# Reading the interface between an antibody and SarZ

A tyrosine flanked by two lysines marks this site on the HTH-type transcriptional regulator SarZ from Aerococcaceae. Beside it runs a helix rich in glutamate. The binder is an antibody Fv. All structures and binding effects here are computed, and none has been measured.

Target: MNKIKEVESLKAYIGLKRTTNRIEADTRKLIAKYKLNMNEFAILEFLLHKGPATMQVLKEGILAANTSITYIVDKLCEKNYIVREFDSKDRRIINVSLTEQGRELISELFPIHAEQLTEAFEHISLEEMGQLRHLLKKINGISSNF

Starting Fv: VH: QVQLQESGPGLVKPSETLSLTCTVSGFSVKNDSWHWVRQAPGKGLEWLGVILIGGTRYYNTPFTSRLTISVDTSKNQFSLKLSSVTAADTAVYYCARGRYGLPEHWGQGTLVTVSS VL: EIVLTQSPDFQSVTPKEKVTITCRASQSVSSYLHWYQQKPDQSPKLLIKHASTLESGIPSRFSGSGSGTDFTLTINSLEAEDAATYYCQQSKSDPPTFGQGTKLEIK

The predicted pose of the binder on its target:
């Protein structure tokens, strides 16, 4: 009984890892054309969809282990894709937002990235996508939306 | 309403440098990616290269040693320089706006003849 | 680099007919295949991107299909203004490449 669950868990883990690696390889090729790495892209994508954010919100919102959020933000500022501004009410708070050039860059890249994701899941129906998302939430301890 | 207009000499002597400018109206040249494509008389289309947002350049392999694409933000223009031209470089040259690999909106084109 | 081979090279067609142009890639380009129309003495115009997505302002009589290596541009009811040369173009692999073109003329 426990041996069947163990074997299927290993197969599922390998499948998740292979799928993630394949998708990220395509993303890395795309963003490298713009001299971006995955961490820089993640911040730009977050700011496009969520708007301006504090350094703390960015740190919590990206999936970067072992990488300083300050270093990534510094690099994007050097490229003129984002700016830091002190909060008008509390100068110890630093807000990060897209520049015009940064917004145009990520607005060009994100649709291409979305197309690659759609292609990566082309053989999966919308119903199956819903099932997959549900299972992934369950694995991570996130309850269903009922 | 983005408009693209190519300009430059219509006649260039062999061994000299072909130099073209694309003037962009209605949009800032620093905020998109820009292509050059050419078409020899009676022939098909040949992609030359692109300059991306942020300044990275990609050139088609036969042109890597002869081609330079650059942006002038003060004039809202981007440009093509093709050195050491021969009669084989006679073509209509088009500038275009679009993401990497996909020239979407094209200028009118300008004929450049390479002849002594 | 990826070679795109179009068929036919040339076709003389009657208005209102259905016209089909094919594009075959030397290796898979997934869905990164695009179609352009070039009328005499004009610049190319993007018609369809990513195999089947019709550009804004392009008449609905134009459609595209295919994936991988085999792609089709269809004009369902040809109009006189559709006389042009049509090119496919791939953006999957560097460098971007074009097909040799298909010239349509009106009888």
């Amino acid at each position: 009984m426990n041996k069947i669950k163990e074997v299927e868990s290993l197969k599922a883990y390998i499948g998740l890892k292979r799928t993630t690696n394949r998708i990220e390889a395509d993303t890395r090729k795309l963003i490298a054309k713009y001299k971006l790495n995955m961490n820089e892209f993640a911040i730009l994508e977050f700011l496009l969809h969520k708007g301006p954010a504090t350094m703390q919100v960015l740190k919590e919102g990206i999936l970067a282990a072992n990488t300083s959020i300050t270093y990534i933000v510094d690099k994007l500022c050097e490229k003129n894709y984002i700016v830091r501004e002190f909060d008008s009410k509390d100068r110890r708070i630093i807000n990060v937002s897209l520049t015009e050039q940064g917004r145009e860059l990520i607005s060009e890249l994100f649709p291409i990235h979305a197309e690659q994701l759609t292609e990566a899941f082309e053989h999966i129906s919308l119903e199956e996508m819903g099932q997959l998302r549900h299972l992934l939430k369950k694995i991570n301890g996130i309850s269903s939306n009922f | 309403q983005v408009q693209l207009q190519e300009s430059g000499p219509g006649l260039v002597k062999p061994s000299e440098t072909l130099s073209l400018t694309c003037t962009v109206s209605g949009f800032s040249v620093k905020n998109d990616s820009w292509h050059w494509v050419r078409q020899a008389p009676g022939k098909g289309l040949e992609w030359l290269g692109v300059i991306l947002i942020g300044g990275t350049r990609y050139y088609n392999t036969p042109f890597t040693s002869r081609l330079t694409i650059s942006v002038d933000t003060s004039k809202n223009q981007f440009s093509l320089k093709l050195s050491s031209v021969t009669a084989a470089d006679t073509a209509v040259y088009y500038c275009a706006r679009g993401r990497y690999g996909l020239p979407e909106h094209w200028g009118q084109g300008t004929l450049v003849t390479v002849s002594s | 680099e990826i070679v795109l081979t179009q068929s036919p090279d040339f076709q003389s067609v009657t208005p209102k007919e259905k016209v089909t142009i094919t594009c075959r890639a030397s290796q898979s380009v997934s869905s990164y295949l695009h179609w352009y129309q070039q009328k005499p003495d004009q610049s190319p115009k993007l018609l369809i991107k990513h195999a089947s997505t019709l550009e804004s302002g392009i008449p609905s009589r134009f459609s595209g299909s295919g994936s991988g290596t085999d792609f089709t541009l269809t004009i369902n009811s040809l109009e006189a203004e559709d006389a042009a040369t049509y090119y496919c173009q791939q953006s999957k692999s560097d460098p971007p490449t074009f097909g040799q073109g298909t010239k349509l003329e009106i009888k």

Numbering is sequential along each chain. Binder residues are marked VH or VL, and unmarked residues belong to SarZ. Each mutant is compared with the parent sequence, the best design up to that point.

## Mutant 1

VH Phe27 rests on Glu104, VH Ser33 hydrogen-bonds to Glu108, VH Ile53 lies against Gln101, Glu104 and Leu105, and VH Tyr58 contacts Lys33. Are VH F27V, S33R, I53R and Y58H together favourable or unfavourable for binding?

Prediction: Unfavourable, so the parent sequence stays. No reliable bound arrangement emerges, and the loss cannot be assigned to any one edit.

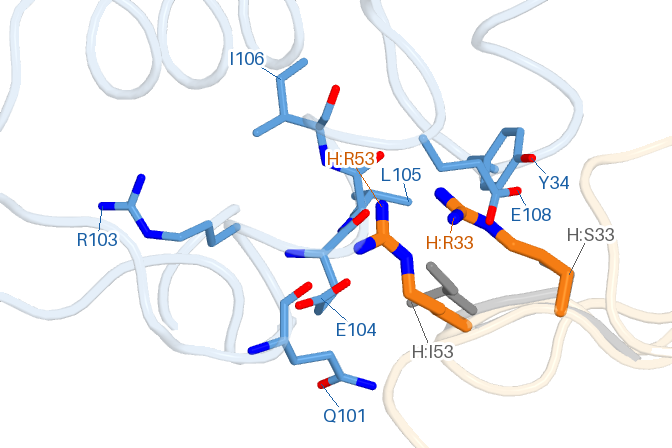
VH I53R and S33R laid onto the parent pose near Glu104, Leu105 and Glu108, with old side chains gray, new ones orange and target residues blue. Here and below, any dashes link polar atoms that lie close in one sampled model; the description keeps to bonds found in a majority of the models.

## Mutant 2

VH Ser33 hydrogen-bonds to Glu108, and VH Leu52 sits against Lys33 and Tyr34. VL Ser31 grazes Glu119, to which VL Tyr32 hydrogen-bonds. How do VH S33N and L52Y with VL S31D and Y32L affect binding strength?

Prediction: Computed strength decreases, and the edits are dropped. The pose is uncertain, though lost hydrogen bonds or an added acid near Glu119 could contribute.

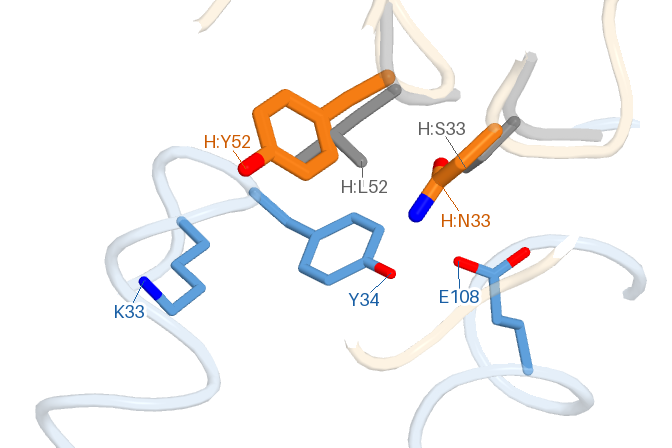
VH L52Y and S33N laid onto the parent pose beside Lys33, Tyr34 and Glu108.

## Mutant 3

VL Tyr32 hydrogen-bonds to Glu119. Would VL Y32R make the binder better?

Prediction: Probably, yes, and it becomes the parent sequence. The arginine lies against Glu119 and forms a salt bridge with it, while VL Ser30 now packs there too. Pairing opposite charges plausibly adds more than the neutral hydrogen bond does.

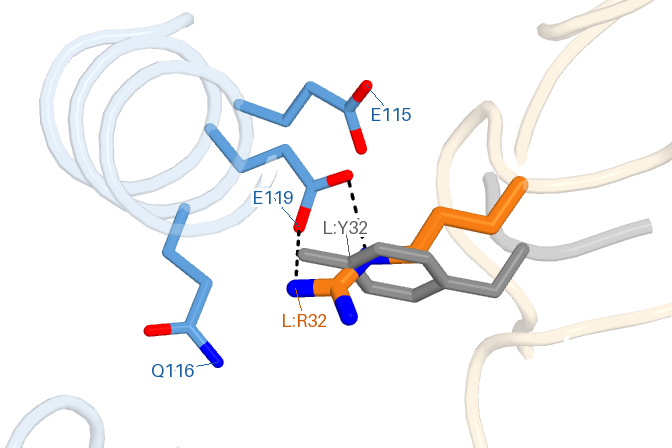
VL Y32R with Glu115, Gln116 and Glu119.

## Mutant 4

The hydroxyl-bearing VH Ser33 hydrogen-bonds to Glu108. What is the net effect of VH S33H?

Prediction: A large net loss in modelled binding, so serine stays. The mutant cannot be placed with confidence. An imidazole ring may be too bulky where serine fits.

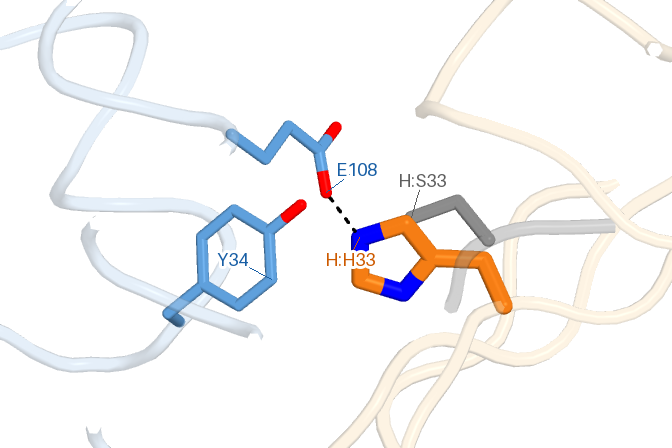
VH S33H with Tyr34 and Glu108.

## Mutant 5

VH Asp32 lies near the like-charged Glu108, VH Ser33 hydrogen-bonds to that glutamate, VH Tyr100 contacts Lys33, and VL Arg32 pairs with Glu119. True or false: combining VH D32E, S33Y and Y100F with VL R32M loosens binding?

Prediction: True, it is expected to bind far less tightly and is set aside. No dependable pose results. The edits keep an unwelcome negative charge, enlarge the serine and remove a salt bridge, but their effects cannot be separated.

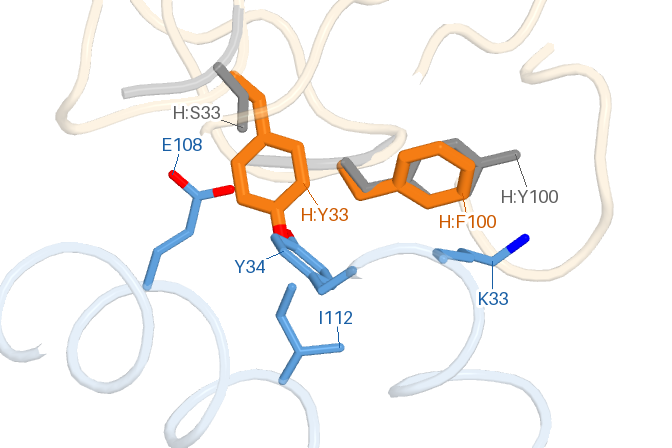
VH Y100F and S33Y laid onto the parent pose near Lys33, Tyr34, Glu108 and Ile112.

## Mutant 6

VH Thr56 and VH Tyr58 both touch Lys33, the threonine also hydrogen-bonding to its backbone. VH Arg99 lies across Glu108 and Ile112 and forms a salt bridge with Glu115, as VL Lys92 does with Glu119. Does a mutant with VH T56E, Y58D and R99V plus VL K92R gain or lose affinity?

Prediction: It loses much of its computed affinity and is discarded. Its contacts are unresolved. Valine cannot reproduce the reach or charge of VH Arg99, which is one possible cause among several.

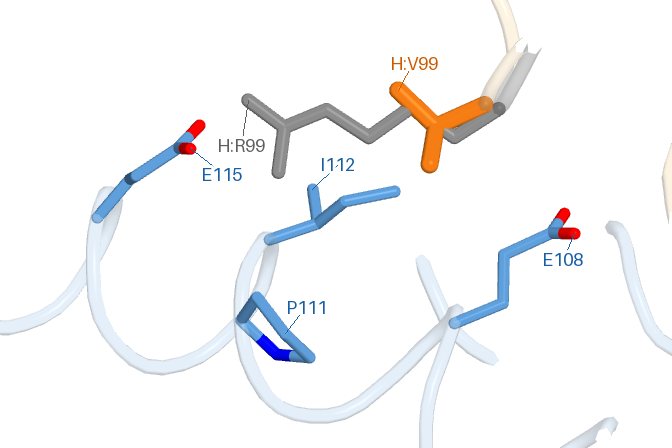
VH R99V laid onto the parent pose beside Glu108, Pro111, Ile112 and Glu115.

## Mutant 7

VH Leu52 nestles against Lys33 and Tyr34. Is VH L52Y alone favourable or unfavourable?

Prediction: Strongly unfavourable, so leucine stays. No convincing complex forms. The longer, rigid aromatic side chain probably crowds a surface that suits leucine.

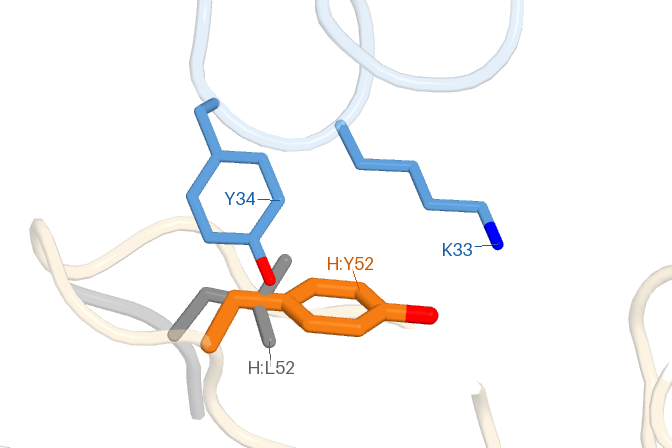
VH L52Y with Lys33 and Tyr34.

## Mutant 8

VH Ser33 is a neutral hydrogen-bond partner for Glu108. What does VH S33K do to binding strength?

Prediction: Modelled strength falls sharply, and the edit is dropped. The pose is unreliable. Lysine could in principle pair with glutamate, so space seems to matter more than charge here.

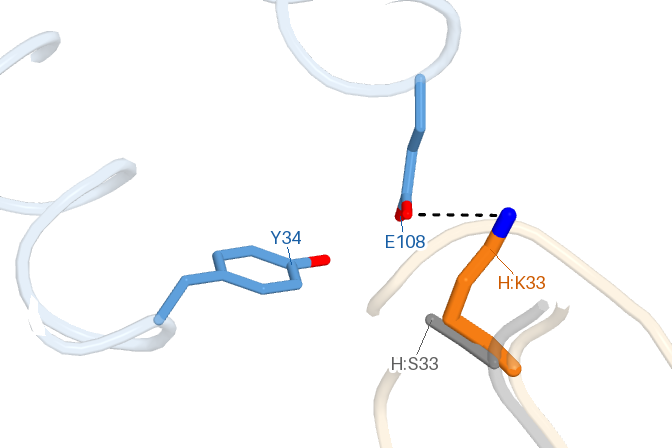
VH S33K with Tyr34 and Glu108.

## Mutant 9

VL Lys92 forms a salt bridge with Glu119. Would VL K92Y improve the binder?

Prediction: Probably not; it looks worse, and lysine stays. The tyrosine finds no consistent contact with SarZ, so the charge pair is apparently lost without compensation.

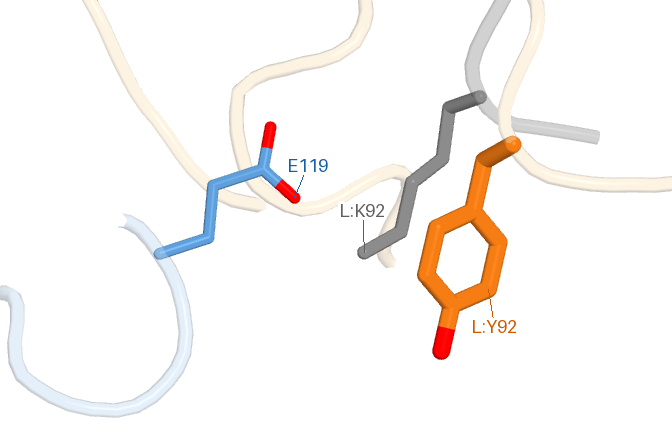
VL K92Y with Glu119.

## Mutant 10

VH Ser33 hydrogen-bonds to Glu108. What is the net effect of VH S33Y by itself?

Prediction: A large net loss in expected binding, leaving the parent sequence unchanged. No trustworthy pose appears. Tyrosine keeps a hydroxyl but holds it much farther out, on a ring that probably does not fit.

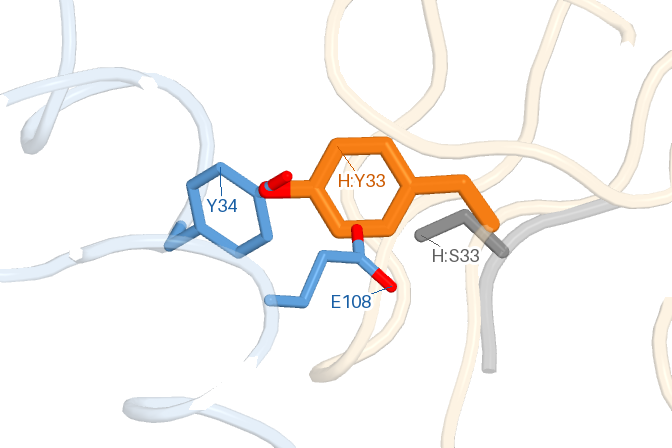
VH S33Y laid onto the parent pose beside Tyr34 and Glu108.

## Mutant 11

VH Leu52 contacts Lys33 and Tyr34. True or false: the VH L52W mutant binds less tightly than the parent sequence?

Prediction: True, computed binding is far weaker, and leucine is retained. As with tyrosine, the bound arrangement is uncertain, suggesting too little room for a large aromatic ring.

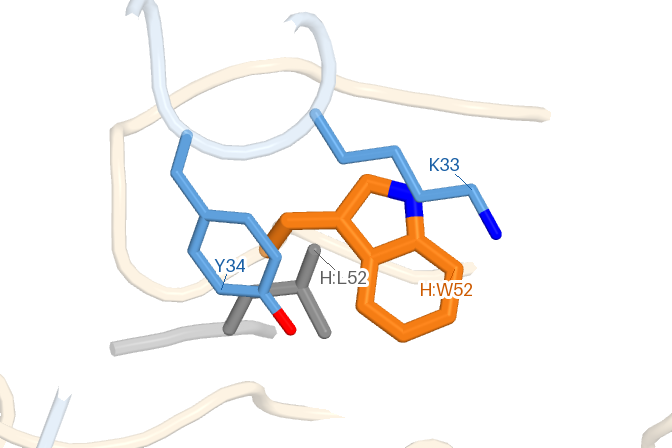
VH L52W with Lys33 and Tyr34.

## Mutant 12

VH Asp32 sits close to Glu108, and both are negatively charged. Does VH D32H gain or lose affinity?

Prediction: It gains greatly in modelled affinity and becomes the parent sequence. The histidine settles against Glu104, and VH Tyr100 acquires a backbone hydrogen bond to Tyr34. Relief of charge repulsion, together with these new contacts, likely explains the gain.

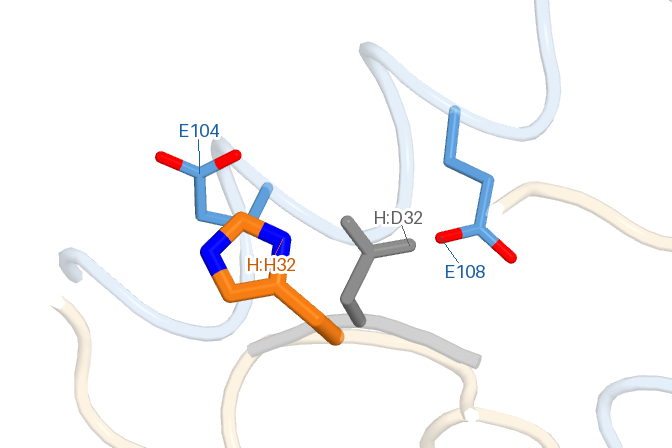
VH D32H with Glu104 and Glu108.

## Mutant 13

VL Ser30 rests against Glu119. Is VL S30Y favourable or unfavourable?

Prediction: Neither; it looks neutral, and the parent sequence stays. The tyrosine reaches Glu122 as well as Glu119, but the broader contact appears to add little.

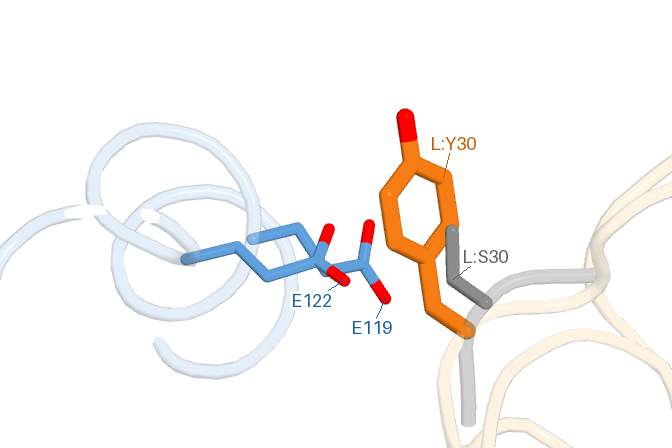
VL S30Y with Glu119 and Glu122.

## Mutant 14

In the current parent sequence, VH Ile53 lies against Leu105. How does VH I53N affect binding strength?

Prediction: Computed strength decreases, so isoleucine stays. Asparagine still touches Leu105, but two backbone hydrogen bonds disappear, from VH Lys30 to Gln101 and from VH Tyr100 to Tyr34. A polar amide is probably a poorer partner for leucine and may unsettle the neighbouring loops.

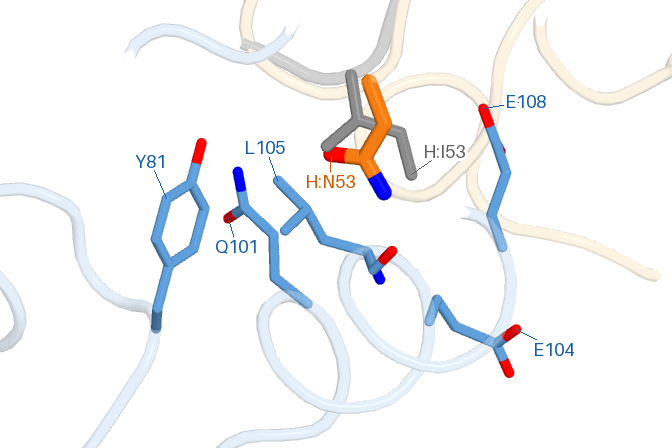
VH I53N with Tyr81, Gln101, Glu104, Leu105 and Glu108.

## Mutant 15

VH Tyr58 contacts Lys33, while VH Tyr100 lies against Lys33 and Tyr34 and makes a backbone hydrogen bond to the latter. VL Ser30 and VL Arg32 touch Glu119, the arginine through a salt bridge. Would VH Y58L and Y100L with VL S30Y and R32S make the binder better?

Prediction: Probably, yes, and all four edits are kept. VH Leu58 only grazes Lys33, and VH Leu100 lightly brushes Leu30, Lys33, Tyr34, Glu108 and Ile112. VL Ser32 scarcely reaches Glu115 and Glu119, whereas VL Tyr30 covers Glu119 and Glu122, and VL Lys92 adds packing against Glu119. With several contacts weakened, these changes do not clearly explain the gain, and no single edit can be credited.

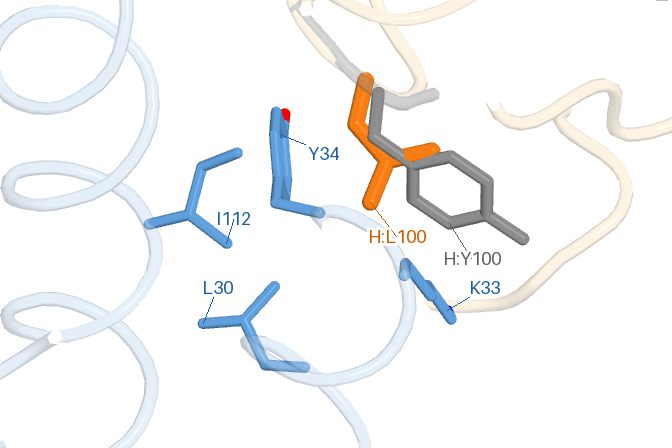
VH Y100L with Leu30, Lys33, Tyr34 and Ile112.

## The resulting design

Mutant 15 is the best overall, with a confidently modelled interface and far better predicted binding than the starting Fv. It differs from the start by VH D32H, Y58L and Y100L and VL S30Y and Y32S.

Final Fv: VH: QVQLQESGPGLVKPSETLSLTCTVSGFSVKNHSWHWVRQAPGKGLEWLGVILIGGTRLYNTPFTSRLTISVDTSKNQFSLKLSSVTAADTAVYYCARGRLGLPEHWGQGTLVTVSS VL: EIVLTQSPDFQSVTPKEKVTITCRASQSVYSSLHWYQQKPDQSPKLLIKHASTLESGIPSRFSGSGSGTDFTLTINSLEAEDAATYYCQQSKSDPPTFGQGTKLEIK

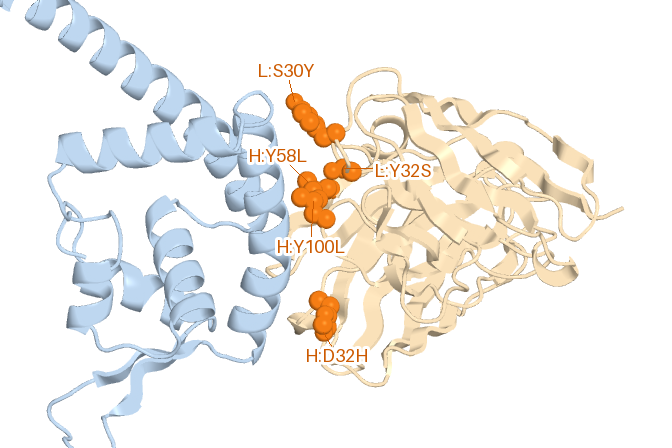
The final complex, with SarZ pale blue, the Fv pale orange and side chains that differ from the start as orange spheres.

## What does SarZ want from a binder?

Along the acidic helix, the predictions favour positive charges and hydrogen-bond donors. VH Arg99 and VL His50 engage Glu115, and VL Lys92 pairs with Glu119, a role tyrosine does not fill. At VH 32, histidine against Glu104 is much preferred to aspartate. Arginine outranks tyrosine at VL 32, though the best design does without it.

Around Lys33, Tyr34 and Leu105, they favour medium-sized aliphatic side chains, namely VH Leu52 and VH Ile53. VH Lys30, VH Gly54 and VH Thr56 add hydrogen bonds involving backbone atoms, and VL Asp94 offers Lys33 an opposite charge. Facing Glu108, the small VH Ser33 is preferred to every replacement tried.

The changes to avoid, according to the predictions, are bulk at VH 33 even when positively charged, large aromatic rings at VH 52, a polar amide at VH 53, an acid at VH 32 and loss of the positive charge at VL 92.